# A minibinder on the helices and loops of a cyanobacterial antitoxin

A leucine, set on a helix rich in acidic side chains, lay at the centre of the modelled binding site. It belonged to the target, an antitoxin from Cyanophyceae, and faced a helical minibinder of 74 residues.

Target sequence: MSDTINATEARANFQELINRVEYQGDRIIIEQHGKAVVAMVGLEDVKRLEALEDAIDSELLRRAIAENDGFTTLEAIIQERENKSGDRKMPNTLTKPEMH

Starting binder: SSEEEELYTPERLKRLKERIRRLARVVSEEEVELYIKALDNAAAALANPESTEKQRQNALRSLRILERIVRRNQ

Backbone model:
Amino acid sequence: MSDTINATEARANFQELINRVEYQGDRIIIEQHGKAVVAMVGLEDVKRLEALEDAIDSELLRRAIAENDGFTTLEAIIQERENKSGDRKMPNTLTKPEMH
Amino acid sequence: SSEEEELYTPERLKRLKERIRRLARVVSEEEVELYIKALDNAAAALANPESTEKQRQNALRSLRILERIVRRNQ
């Protein structure tokens, strides 16, 4: 269940809002200038969101590896660029060919 | 997209990799291994001039994920 309150009223009632979120499980939407901008949520909600994000993130990382597994390492990539450099220019990105 | 790629210098990626290794203190070895492999995979995609735009976007997404994970656990 969520309520909407403007930022001025949220500031004036901040301890009450903490109590509602912590003990009653309320989710409070805070608005500024008529727009919803943030929400106050309980720590268990944050933990649940983070657990879901971790699962999704892990799946996306695994998919990226499965679609294009080159079996190389960052260190090998950097070493290869240095071996090609007869003039030791500092590379500014991995995506630019070095003039070496 | 190319502006974001330029932010991922070799130095930044090395530091990110070190921070991932430190996560072994709070996440499993299997998760650290996944994160290291994902970083190496993304770096390879960005370094390869033959990578497609989709491959580059997937690599950048992986790097954004890894930075968020490190930031949240630091």

That leucine, target L61, met the binder's third and fourth helices. On one side lay the target's acidic stretch of E50, E53, D54 and D57. On the other, target I65 led into a loop and then a short helix bearing L74, E75 and I78, which faced the binder's second helix.

All structures and changes in binding described here were computed predictions, not measurements. Each binder mutant was made from and compared with the reference, the best design up to that point, and its changes were carried forward only if it improved on that design.

## The target's connecting loop and short helix

The first mutant combined K to R at position 37 with A to V at position 47. Binder K37 had rested on target I65 and formed a salt bridge with target D69, while A47 had grazed target I77 and L94. The mutant was predicted to bind about as avidly as the reference. R37 kept both contacts, as suited another long, positive side chain, and V47 settled against target I77 without evident benefit.

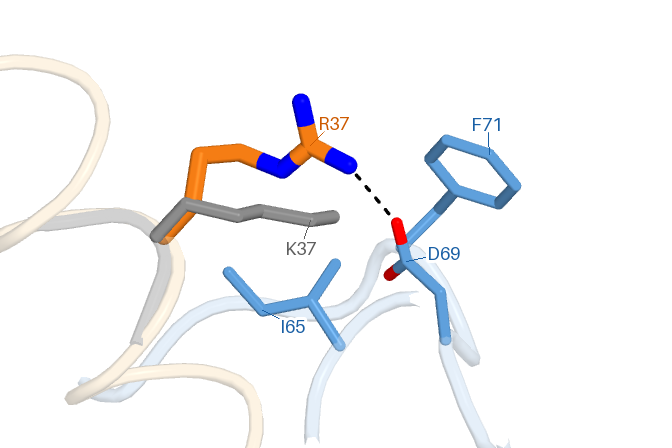
K to R at binder position 37 beside target I65, D69 and F71, with the old side chain gray, the new one orange and target residues blue. These views use one predicted model apiece and draw its polar contacts as dashes; the text follows the consensus of the predictions, so the two can differ.

Next came E to R at position 11 and L to K at position 46. Binder E11 had made no steady contact, and L46 had only brushed target L94 and T95. With these changes installed, the design was expected to be an inferior binder. Neither new side chain held the target, and the pose shifted, parting binder P10 from target I78 and binder L39 from target L74. The contacts at the changed positions did not explain the shift.

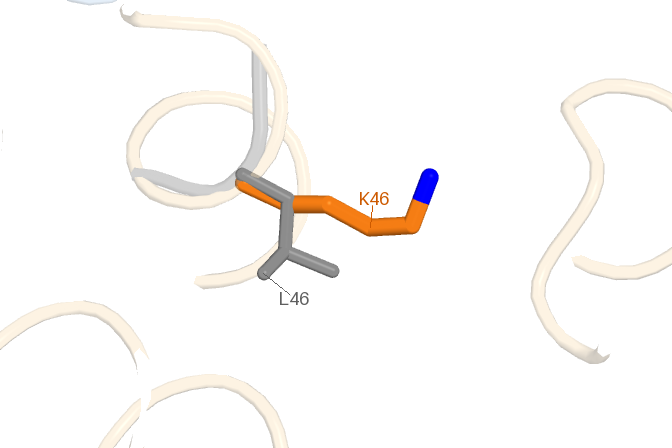
L to K at binder position 46, with the old binder laid onto the new pose and no target residue near enough to draw.

D to M at position 40 was paired with R to Y at position 72. Binder D40 had touched target T73 and hydrogen-bonded to the backbone of target L74, despite the like charge of E75 nearby. Binder R72 had lain against target E50 and formed salt bridges with E53 and D54. This mutant was modelled to associate far less readily than the reference. M40 found no steady partner, Y72 made only a hydrogen bond to target E50, and the pose moved. Methionine could not replace a carboxylate, nor tyrosine a positive charge, so either loss may have been responsible.

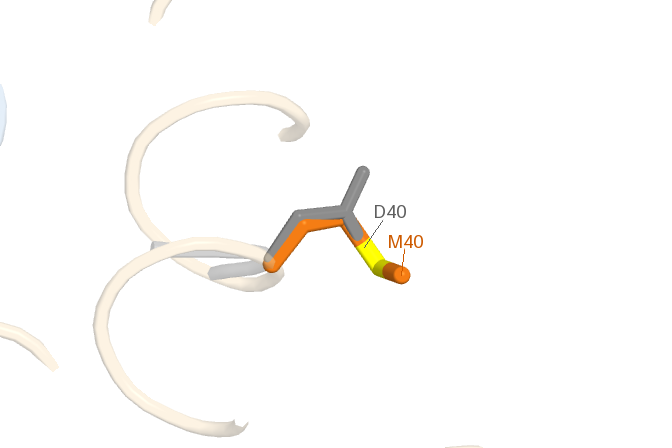
D to M at binder position 40, with the old binder overlaid on the new pose and no target residue in drawing range.

R to K at position 19 altered a binder residue with no lasting target contact. Its predicted effect was to leave binding essentially as it was. K19 also stayed clear of the target, and keeping the charge at such a position presumably disturbed little.

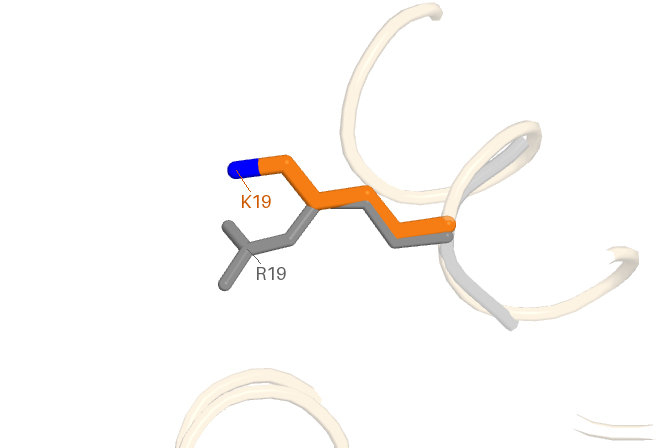
R to K at binder position 19, with no target residue close enough to show.

Another mutant carried K to E at both positions 14 and 37. Binder K14 had leaned on target I78, and K37 had joined target I65 and D69. With the glutamates in place, the target was predicted to be engaged less well than by the reference. E14 lost its contact, E37 kept target I65 but not the salt bridge, and the pose shifted. Reversing two positive charges probably suited this acidic surface poorly, though their effects could not be separated.

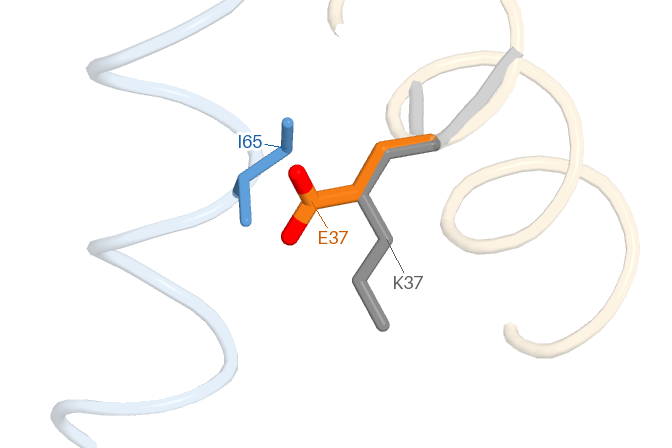
K to E at binder position 37 beside target I65, with the old binder laid onto the new pose.

## The central leucine and its flanks

A to I at position 38 came with R to K at position 72. Binder A38 had sat against target L61, and R72 had spanned target E50, E53 and D54. The mutant was expected to bind far less avidly than the reference. I38 reached target L61 and I65, while binder K37 and N41 lost their hold on I65. K72 retained only the bridge to target D54. Crowding by the branched isoleucine, loss of arginine's broad charged group, or both could have accounted for the result.

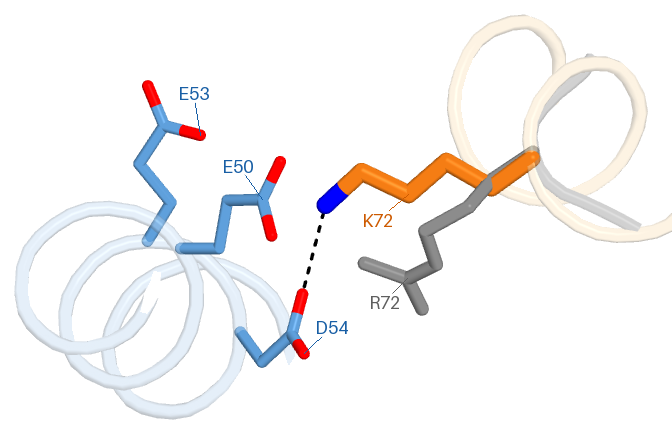
R to K at binder position 72 near target E50, E53 and D54, with the old binder overlaid on the new pose.

S to V at position 62 replaced a small fourth-helix residue that had lightly touched target L61 and A64. With valine installed, the design was predicted to be a poorer binder. V62 pressed against target L61, but binder N58 lost its hydrogen bond to target E67. The extra bulk may have disturbed the neighbouring fit by more than the hydrophobic contact repaid.

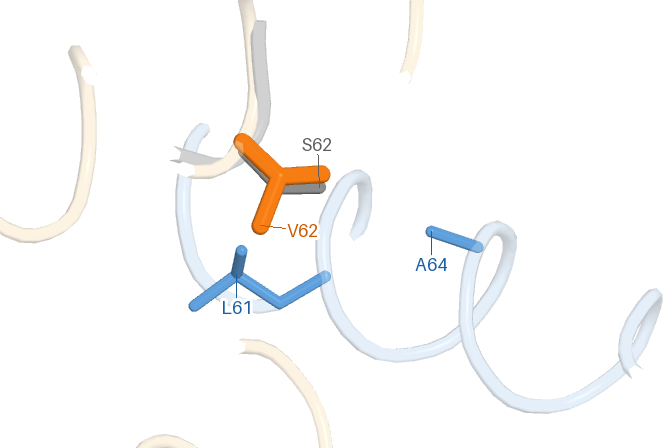
S to V at binder position 62, with target L61 and A64.

K to Q at position 14 was combined with N to H at position 73. Binder K14 had rested on target I78, whereas N73, near the chain's end, had lacked a steady partner. This mutant was computed to associate more readily, and it became the reference. Q14 preserved the contact with target I78, and H73 lay against target D54 and hydrogen-bonded to it. Binder N41 also gained a bond to the backbone of target G70. Histidine's reach into the acidic stretch offered a plausible explanation, but neither change was tested alone.

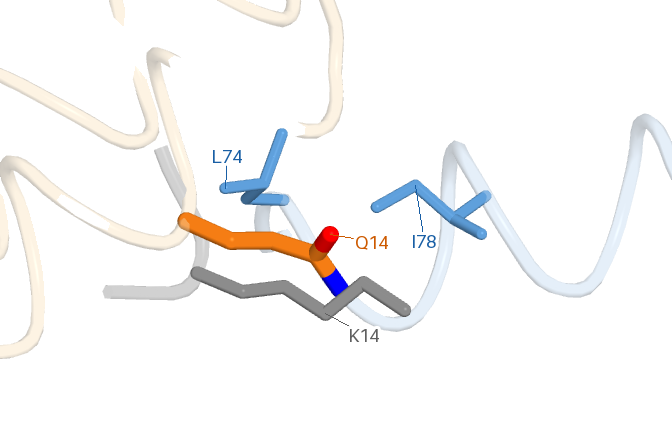
K to Q at binder position 14, with target L74 and I78.

On that background came L to F at both positions 39 and 66, where the binder's leucines had met target L74 and L61, respectively. The predicted effect was to reduce binding sharply. Each phenylalanine kept the same partner, although contacts slipped elsewhere, including that of binder L34 with target S58. The rigid rings perhaps fitted poorly in space that had accommodated leucine.

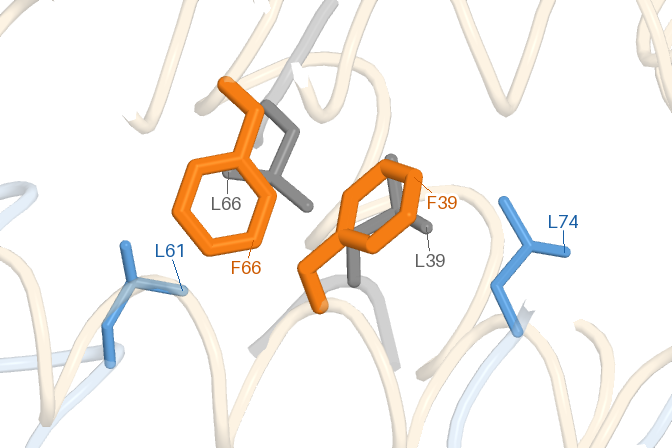
L to F at binder positions 39 and 66, with target L61 and L74.

L to D at position 66 was then joined by R to D at position 68. Binder L66 had contacted target L61, and R68 had formed a salt bridge with target D57. With both aspartates in place, the modelled engagement was far worse than the reference's. D66 scarcely reached target L61, D68 had no stable contact, and the pose shifted. The likely cost was twofold: a charge replaced hydrophobic packing, and an acid replaced the partner of a target acid.

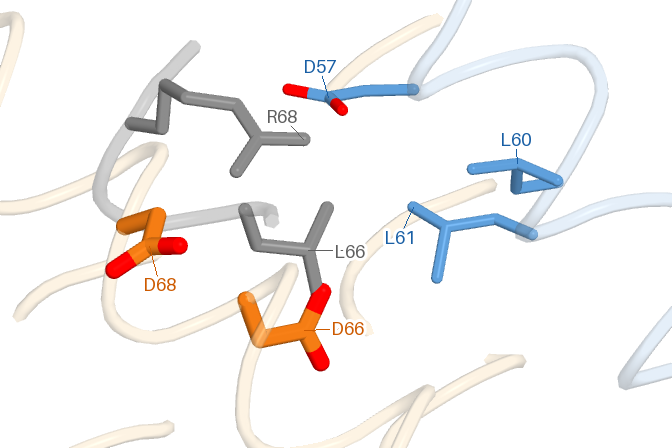
L to D at binder position 66 and R to D at position 68, with target D57, L60 and L61.

A to M at position 38 was tried alone. In the reference, this alanine had nestled against target L61 and I65. The mutant was predicted to bind far less avidly. It could not be placed reliably on the target, so its contacts remained unknown. Together with the earlier isoleucine mutant, it suggested that this position had room only for a small side chain.

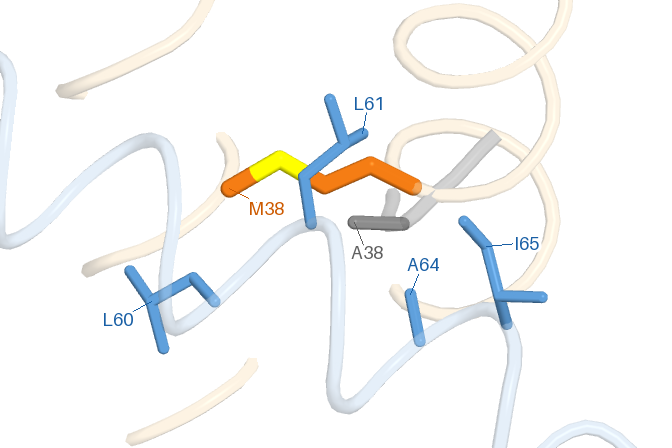
A to M at binder position 38, with target L60, L61, A64 and I65.

V to L at position 27 accompanied L to F at position 66. Binder V27, in a loop, had skimmed target D54, and L66 had adjoined target L61. With this pair installed, the design was expected to be a much inferior binder. L27 made no steady contact. F66 still met target L61, but packing was lost between binder L39 and target L74 and between binder I69 and target D57. Both mutants containing F66 had fared badly, which cast suspicion on the ring without isolating it.

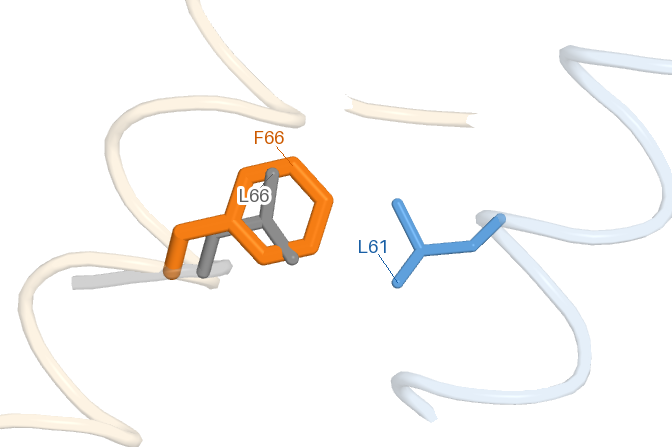
L to F at binder position 66 beside target L61, with the old binder laid onto the new pose.

## The acidic stretch and the outer rim

Y to W at position 35 changed a third-helix residue that had lain on target L61. The mutant was predicted to associate more readily than the reference and took its place. W35 rested against target D54 instead and hydrogen-bonded to target S58, while binder N41 regained a contact with target I65. The indole, offering a broad face and a hydrogen-bond donor, apparently suited this polar border of the hydrophobic patch.

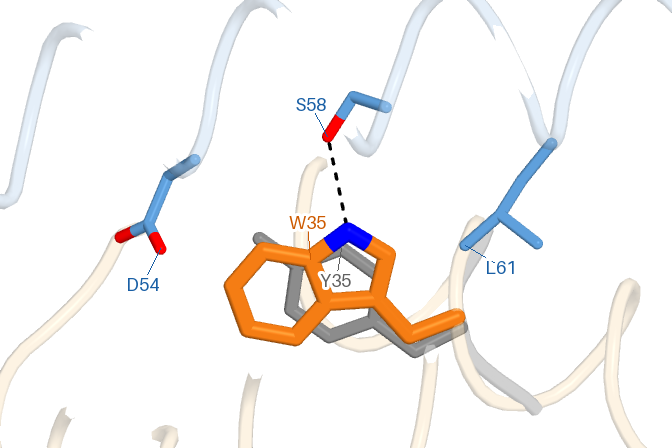
Y to W at binder position 35, with target D54, S58 and L61.

P to L at position 10 replaced a second-helix proline that had touched target I78 and T93. The computed effect was to leave binding much as it was, and proline was retained. L10 contacted target I78 and L94 and formed a backbone-to-backbone hydrogen bond with target N92. These contacts brought no clear gain, possibly because the target's tail was flexible.

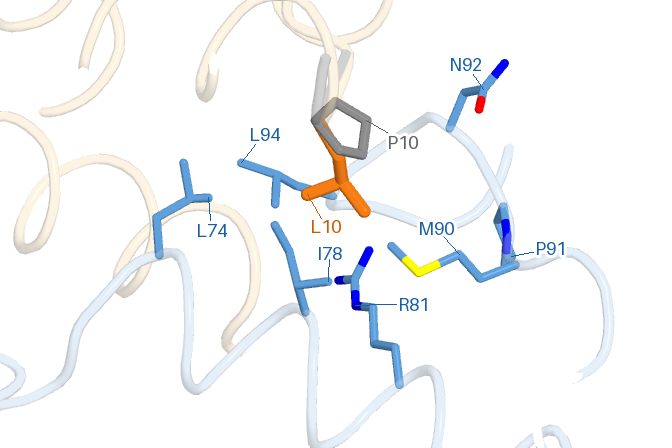
P to L at binder position 10, with target L74, I78, R81, M90, P91, N92 and L94.

W to Y at position 35 was coupled with S to R at position 62. Binder W35 had engaged target D54 and S58, and S62 had just reached target L61 and A64. With these changes in place, the target was expected to be engaged worse than by the reference. Y35 bonded to target S58 and returned to L61 but left D54, while R62 lay across target L61 and A64. The pose shifted, and the binder's second helix lost packing against target L74 and I78. Giving up tryptophan probably contributed, and arginine, like valine before it, may have been too bulky.

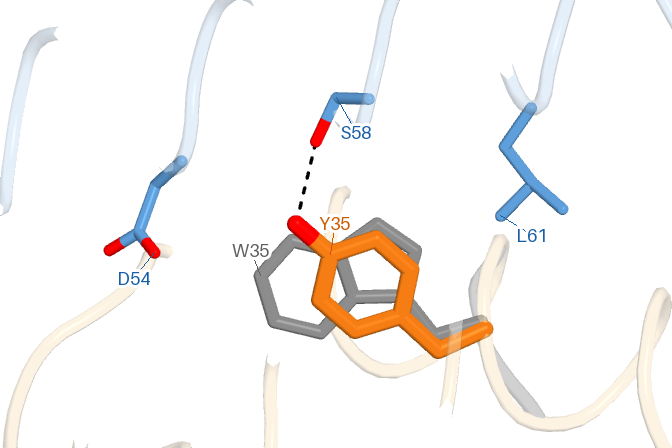
W to Y at binder position 35 near target D54, S58 and L61, with the old binder overlaid on the new pose.

E to A at position 5 was made together with V to E at position 27. Binder E5 had made glancing contact with target T95, as had V27 with target D54. The mutant was predicted to bind less avidly than the reference. A5 had no steady partner, and E27 brought a negative charge close to target D54. Repulsion was a plausible cause, although binder E31 no longer lay near that aspartate and the alanine's share was unknown.

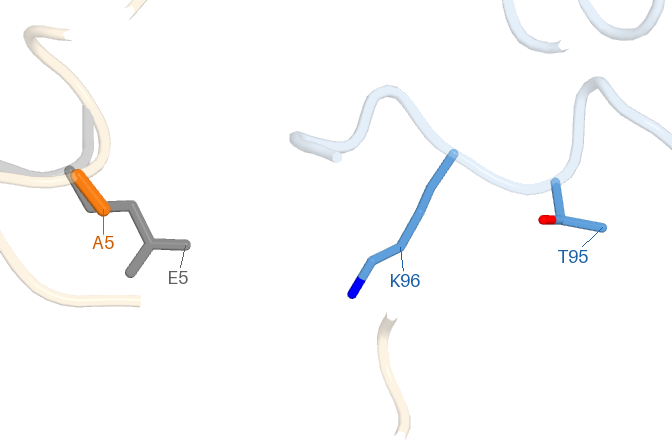
E to A at binder position 5, with target T95 and K96.

## The interface as a whole

The best design carried K to Q at position 14, Y to W at position 35 and N to H at position 73. It was predicted to bind better than the starting design, and its interface was modelled with confidence.

Final binder: SSEEEELYTPERLQRLKERIRRLARVVSEEEVELWIKALDNAAAALANPESTEKQRQNALRSLRILERIVRRHQ

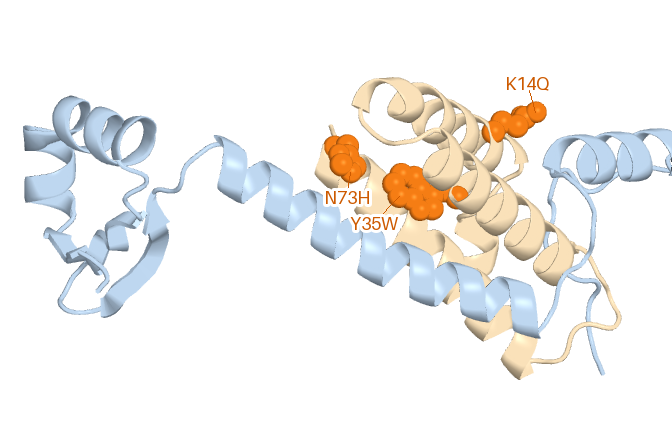
The whole final complex, with the target pale blue, the binder pale orange and side chains differing from the start as orange spheres.

The predictions favored a closely fitted hydrophobic centre, with binder A38, I65 and L66 around target L61 and a small serine at position 62. Along the acidic stretch, they favored designs with arginines at binder positions 68 and 72 and hydrogen-bonding rings, W35 and probably H73, against target D54. Across the site, the preferred designs kept binder K37 paired with target D69, where arginine also served, and binder D40 and N41 bonded to the target's backbone. Binder L13, Q14 and L39 covered the target's short helix, with K17 and R21 meeting its E75.

The changes to avoid, on this computed and often paired evidence, were added bulk at binder positions 38, 62 and 66, new acids facing the target's acids or its central leucine, and removal of the polar anchors. Larger side chains were not favored merely for touching more of the target, and the one isolated gain came where a broad ring also supplied a hydrogen bond.